Reshaping a nanobody against a bacterial globin

The starting design is a nanobody that sits against a helical face and an adjoining loop of its target, a protozoan/cyanobacterial globin family protein from Pseudomonadota. The structures and binding effects described here all come from computation, not measurement.

Target: MRALIACLSLVVATAMAPQPAAALSDDALYRALGEKAGIERVIETLLHRSLADPRIADTFEGANFERLEEKLVLQICELAGGPCVYDGLSMADSHMGQELTTAHFNALVENLRAAMAAEGVGFRAQNRLLALLAPMHRDVVTKP

Starting nanobody: EVQLVESGGGLVQAGGSLRLSCVASGIDVSKRFLAWYRQPPGNERDWVATIWKSRTMYADSVKGRFTVSRDNAKNTLYLQMNSLEPEDTATYYCWDQPSAIWGQGTLVTVSS

Predicted complex (target, then binder):
Amino acid sequence: MRALIACLSLVVATAMAPQPAAALSDDALYRALGEKAGIERVIETLLHRSLADPRIADTFEGANFERLEEKLVLQICELAGGPCVYDGLSMADSHMGQELTTAHFNALVENLRAAMAAEGVGFRAQNRLLALLAPMHRDVVTKP
Amino acid sequence: EVQLVESGGGLVQAGGSLRLSCVASGIDVSKRFLAWYRQPPGNERDWVATIWKSRTMYADSVKGRFTVSRDNAKNTLYLQMNSLEPEDTATYYCWDQPSAIWGQGTLVTVSS
Repeated sequence: MRALIACLSLVVATAMAPQPAAALSDDALYRALGEKAGIERVIETLLHRSLADPRIADTFEGANFERLEEKLVLQICELAGGPCVYDGLSMADSHMGQELTTAHFNALVENLRAAMAAEGVGFRAQNRLLALLAPMHRDVVTKP
Repeated sequence: EVQLVESGGGLVQAGGSLRLSCVASGIDVSKRFLAWYRQPPGNERDWVATIWKSRTMYADSVKGRFTVSRDNAKNTLYLQMNSLEPEDTATYYCWDQPSAIWGQGTLVTVSS
């Protein structure tokens, strides 16, 4: 969990882009994901798929999935322009002490795209969410 | 302490059905991410099915034939296995994700 959540700090470095576009409909992606309930379904499907995926399943050993789901939902909701505030206080309760590789990250992204597709999220919304998450690769991967 | 005890395995003819049980203690099965795995003789453990909240997921090889469910009053996880094939021969394990605890396993043998 720390690996997925701890990467938000690097997004600030791209704030130099002229983004008064952020003043447009800030919640469009949130609504396209199906709001909080839709994001919850996507995250639940992601976790099911990831445990079935031997490429990444071991990275969730010891994780509390109820808390992991809660934190991922808040993170995605806020990132998508929803009315949520990501609370970093519970990251210390995450049992993620594992080093992640590029292969682990790629497997997680594939599972997230599949989960969004399974929940009926359109390709534009999928691509926008993944673009917002893409900078996190450098912060998540700790072992080349 | 978390304990998981599987039962219900045995010898069954191809095309037959069997229901496995996993009785849990030290956890509330209604609140846990739970799974069935199986280990064919001489092979690694393979994922079979997961259940969490109202959602279930199955390996492609068992989809449509196996159903995972639970009885919260009995604190028990079930695996209903229908249309059994010799390739389903394995030791079946239940698994509690948060604790990483496995049961001892129950052997299913499917004869042709």

Residues are numbered sequentially along each chain, not by an antibody scheme. The binder's F33, in CDR1, rests on a largely hydrophobic target patch of L47, H48, L51 and F65. From CDR2, W52 lies between target E44 and F65, K53 forms salt bridges with target E44 and E69, and R55 with target E44 and E119. In CDR3, Q97 hydrogen-bonds to the target backbone at F60 and A63.

1. Q: What does F33M+W95Q do in CDR1 and CDR3? A: It is predicted to be neutral, and the starting design stays. Methionine keeps target L47 and H48 but loses L51 and F65, while glutamine gives up the tryptophan's contact with L51. The binder shifts and gains hydrogen bonds from W52 to target E69 and from R55 to the target's R41 backbone, which may offset the losses.

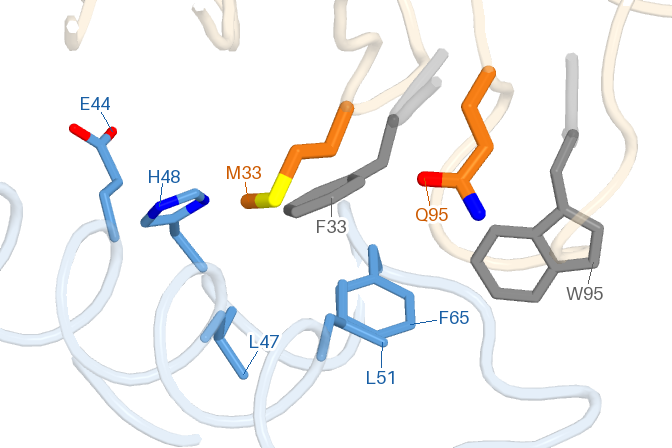
F33M+W95Q near target L47, H48, L51 and F65, with old side chains in gray, new ones in orange and target residues in blue. Each close-up shows one of several predicted models, with close polar atoms joined by dashes; the description keeps to bonds found in a majority of the models.

2. Q: How does F33Y+M57I fare? A: It comes out behind in the prediction and is dropped. F33 covered the hydrophobic patch, and M57 in CDR2 lay along target H48 and R49. An added hydroxyl or a branched side chain might fit poorly, but the variant cannot be placed reliably enough to tell.

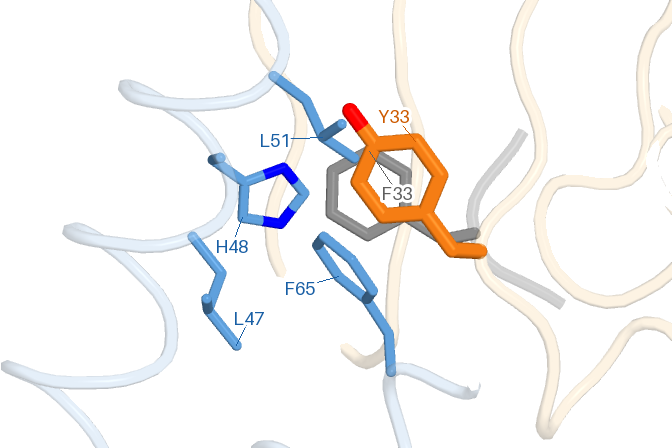
F33Y with target L47, H48, L51 and F65.

3. Q: What about F33I+R55I+T56A? A: The set is predicted to be strongly deleterious, with no dependable binding geometry, and is discarded. Isoleucine cannot reproduce R55's salt bridges or its hydrogen bond to target T45, and the ring at 33 goes too. T56 only grazed target H48, so it seems the least likely cause.

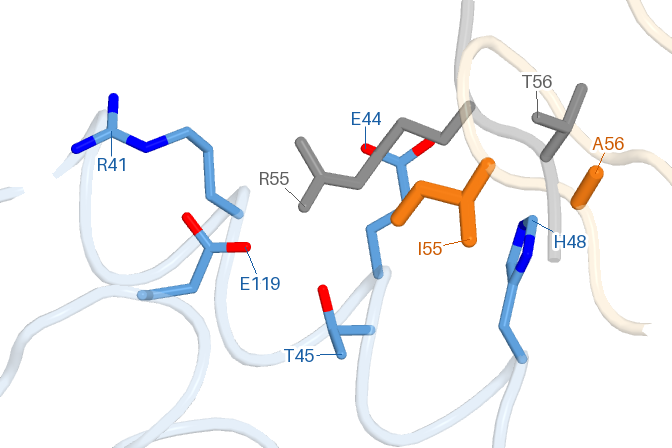
R55I+T56A beside target E44, T45, H48 and E119.

4. Q: What happens with P98R in CDR3? A: This replacement is predicted to be beneficial and gives the best design so far. Proline only brushed target G62 and A63, whereas arginine lies against N64. A long polar side chain plausibly suits this loop, and removing proline may also free the binder's backbone.

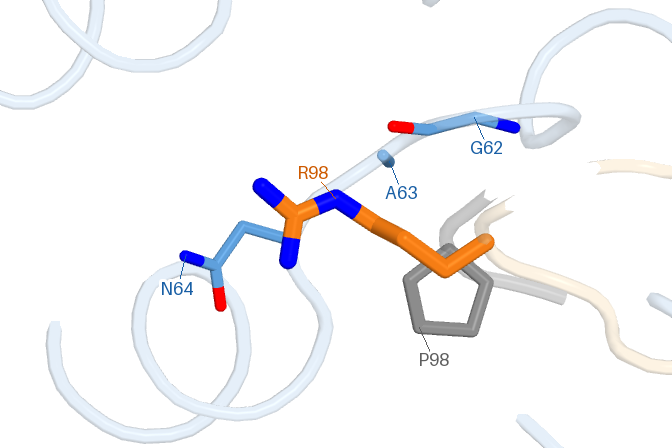
P98R by target G62, A63 and N64.

5. Q: What is the effect of M57Y+Q97W? A: The pair comes out ahead in the prediction and is carried forward. Tyrosine keeps target H48 and R49, reaches A52 and hydrogen-bonds to R49. Tryptophan trades the glutamine's hydrogen bonds to target F60 and A63 for contact with A57 and E61, while retaining L51 and F65. Broader coverage may explain the gain, though neither replacement is tested alone.

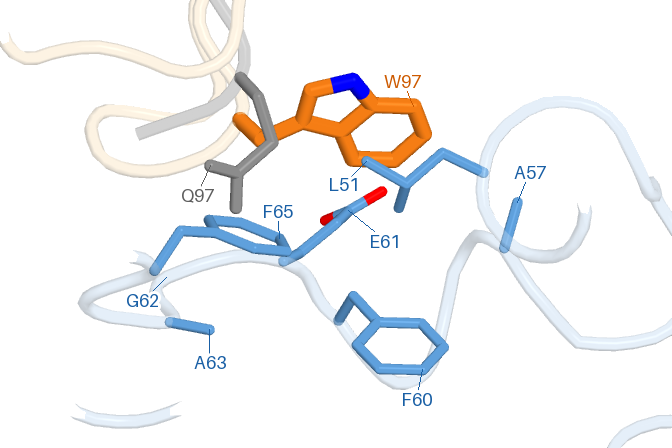
Q97W among target L51, A57, F60, E61 and F65.

6. Q: Where does F33Y+R55E+Y57Q land? A: It falls far behind in the prediction, with its placement unresolved, and is not kept. Glutamate puts a negative charge where R55 paired with target E44 and E119, so repulsion is plausible. The step also alters the ring on the hydrophobic patch and removes the one against target H48 and R49.

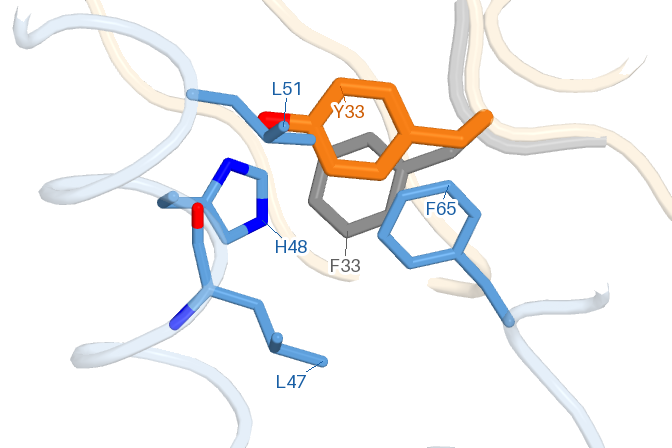
F33Y, laid onto the earlier design's pose, with target L47, H48, L51 and F65.

7. Q: What does F33P do by itself? A: It is predicted to be highly deleterious, so phenylalanine stays. Proline still touches target L51 and F65 but no longer reaches L47 or H48. Hydrogen bonds from binder T50 to target H48 and from W52 to target E69 also disappear. The small, rigid residue probably underfills the patch and unsettles neighboring CDR2.

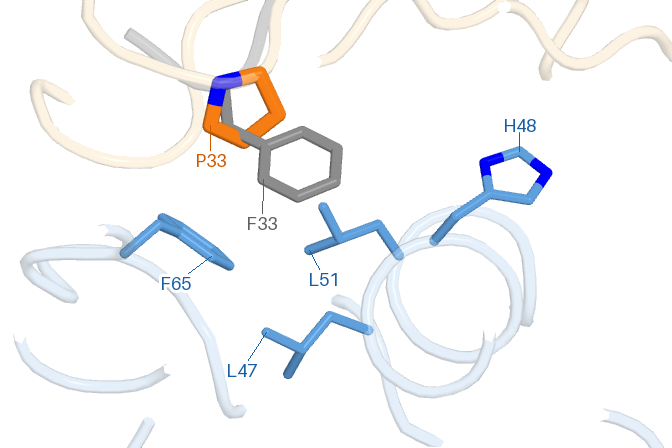
F33P facing target L47, H48, L51 and F65.

8. Q: How does F33I+R55N+W97K compare with the best design so far? A: It comes out well behind in the prediction and is set aside. No trustworthy arrangement emerges. The step removes both rings that met target L51 and F65, along with the charge that paired with E44 and E119, and any of these losses could contribute.

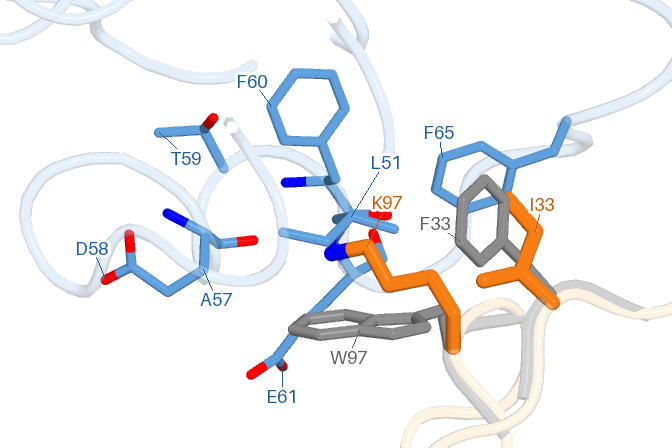
W97K+F33I, laid onto the earlier design's pose, near target L51, A57, E61 and F65.

9. Q: What follows from R98I? A: The replacement is predicted to be deleterious, and arginine remains. Isoleucine keeps target A63 but exchanges N64 for F65, while binder W97 and A100 both lose target E61. This suggests that a branched hydrophobic residue sits less well along the loop than a flexible polar one.

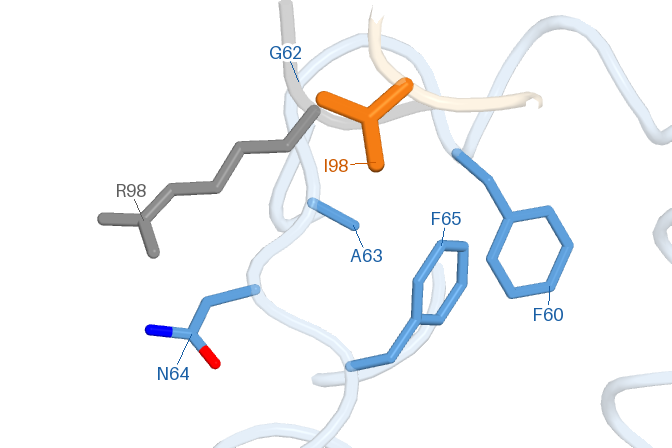
R98I beside target A63, N64 and F65.

10. Q: How does F33W+W97Q+A100S turn out? A: It is predicted to be beneficial and becomes the best design so far. W33 covers the same patch as phenylalanine, with a larger ring. Q97 restores the hydrogen bonds to the target backbone at F60 and A63, and S100 only skims target E61. These features may outweigh the lost hydrogen bonds from T50 to target H48 and from Y57 to target R49, but the credit cannot be divided.

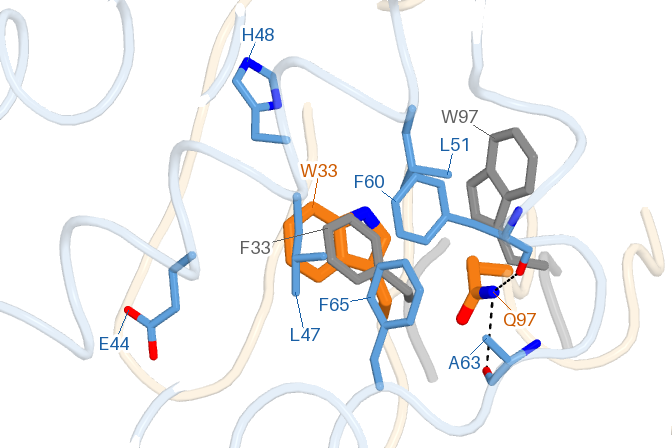
W97Q+F33W with target L47, H48, L51, F60, A63 and F65.

11. Q: And Y57W+S100N? A: This pair comes out ahead in the prediction and is adopted. Tyrosine had come to lie on target T45 and H48, hydrogen-bonding to the backbone of E44 and T45. Tryptophan forgoes those bonds and rests against E44 and H48, while N100, like serine, hardly meets target E61. The broader ring may help, but the contacts do not clearly explain the gain.

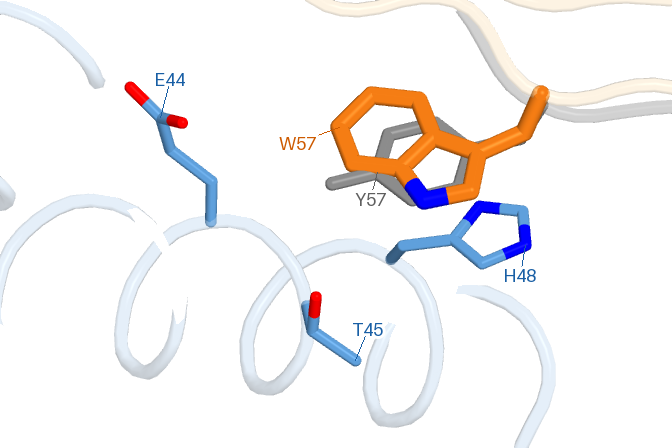
Y57W next to target E44, T45 and H48.

12. Q: What does K53N+R55S+W57N do to CDR2? A: It is predicted to be severely deleterious and is not retained. The salt bridges from K53 to target E69 and from R55 to target E44 and E119 vanish. S55 and N57 hydrogen-bond to target H48 instead, apparently a poor substitute for the charge pairing and the large ring.

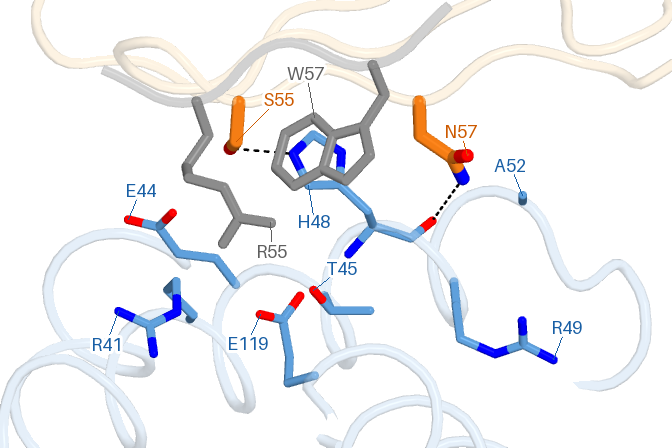
R55S+W57N near target E44, T45, H48 and E119.

13. Q: What comes of K53A+R55S+Q97L? A: The variant lands far behind in the prediction, with its position on the target uncertain, and is dropped. Both positive charges facing the target's glutamates are removed. Leucine might suit target L51 and F65, but its side chain cannot make the glutamine's hydrogen bonds to the loop.

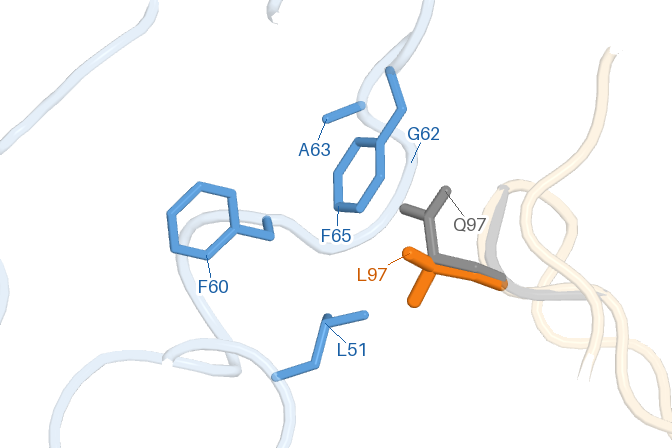
Q97L, laid onto the earlier design's pose, by target L51, F60, A63 and F65.

14. Q: Does R98Q make a difference? A: It is predicted to be neutral, so R98 stays. Glutamine preserves the contact with target N64 and also meets A63. Together with the proline and isoleucine results, this suggests that a polar side chain reaching N64 matters more here than positive charge.

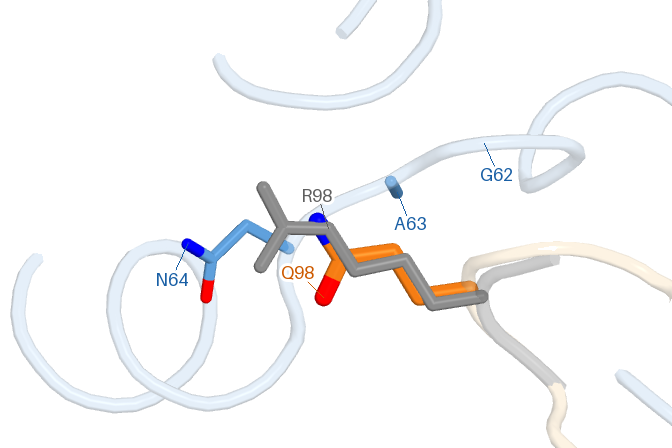
R98Q alongside target G62, A63 and N64.

15. Q: What is the result of W52Y+R55V? A: The prediction puts it behind, and neither replacement is kept. Tyrosine retains target E44 and the hydrogen bond to E69 but loses F65 and E66. Valine scarcely reaches E44, forfeiting the arginine's salt bridges and its hydrogen bonds to target T45 and the R41 backbone. Either loss could be responsible.

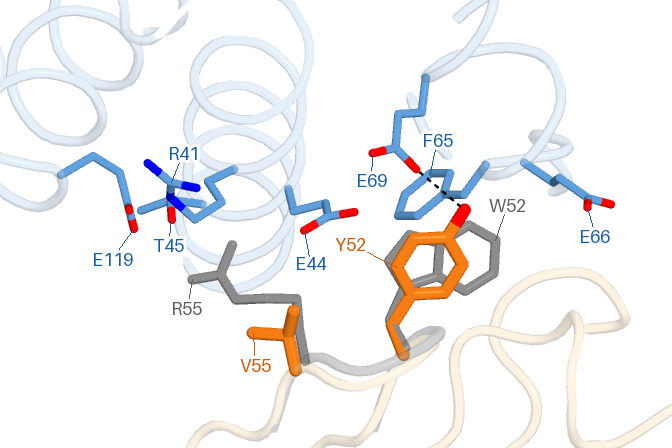
W52Y+R55V among target E44, T45, F65, E66, E69 and E119.

16. Q: How does W57D+R98Y fare? A: It is predicted to be strongly deleterious and is discarded. Aspartate puts a negative charge where tryptophan lay against target E44, and tyrosine replaces the flexible side chain at target N64. Repulsion from E44 is plausible, but without a credible modelled complex the cause stays open.

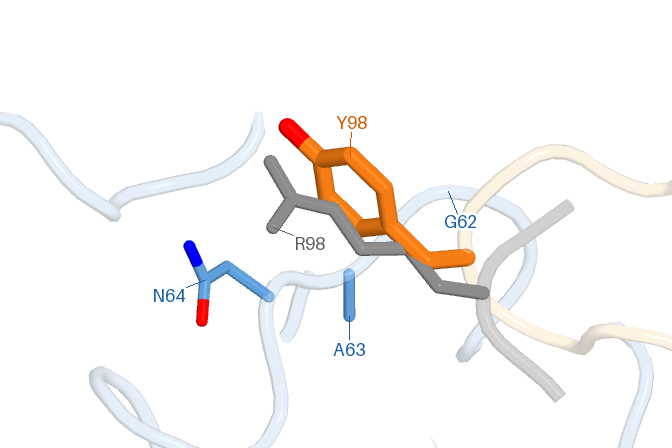
R98Y near target G62, A63 and N64.

The best design overall comes from step 11 and differs from the start by F33W+M57W+P98R+A100N. It comes out far ahead of the start in the prediction, and its interface is modelled with confidence.

Final nanobody: EVQLVESGGGLVQAGGSLRLSCVASGIDVSKRWLAWYRQPPGNERDWVATIWKSRTWYADSVKGRFTVSRDNAKNTLYLQMNSLEPEDTATYYCWDQRSNIWGQGTLVTVSS

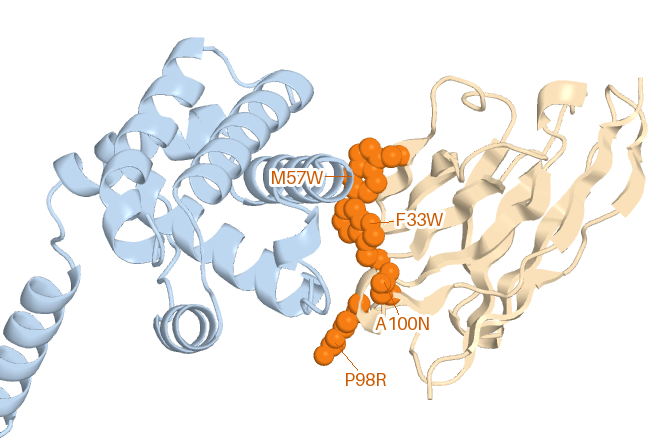
The whole final complex, with the target in pale blue, the binder in pale orange and side chains that differ from the start as orange spheres.

For this target, the predictions favor a large hydrophobic side chain at binder position 33, tryptophan in the best design, to cover target L47, H48, L51 and F65. They favor aromatic rings at 52, spanning target E44, F65 and E66, and at 57, against target H48. K53 and R55 supply positive charge for target E69, E44 and E119. Every variant lacking R55 falls behind in the prediction, though each carries other replacements too.

Along the target's loop, the predictions favor glutamine at 97 to bond with the backbone, although tryptophan also features in an improved design, and arginine or glutamine at 98 to meet N64. The clearest things to avoid are proline at 33 and proline or isoleucine at 98. Evidence from combined replacements also argues against stripping CDR2 of its positive charges or placing acidic residues at 55 or 57.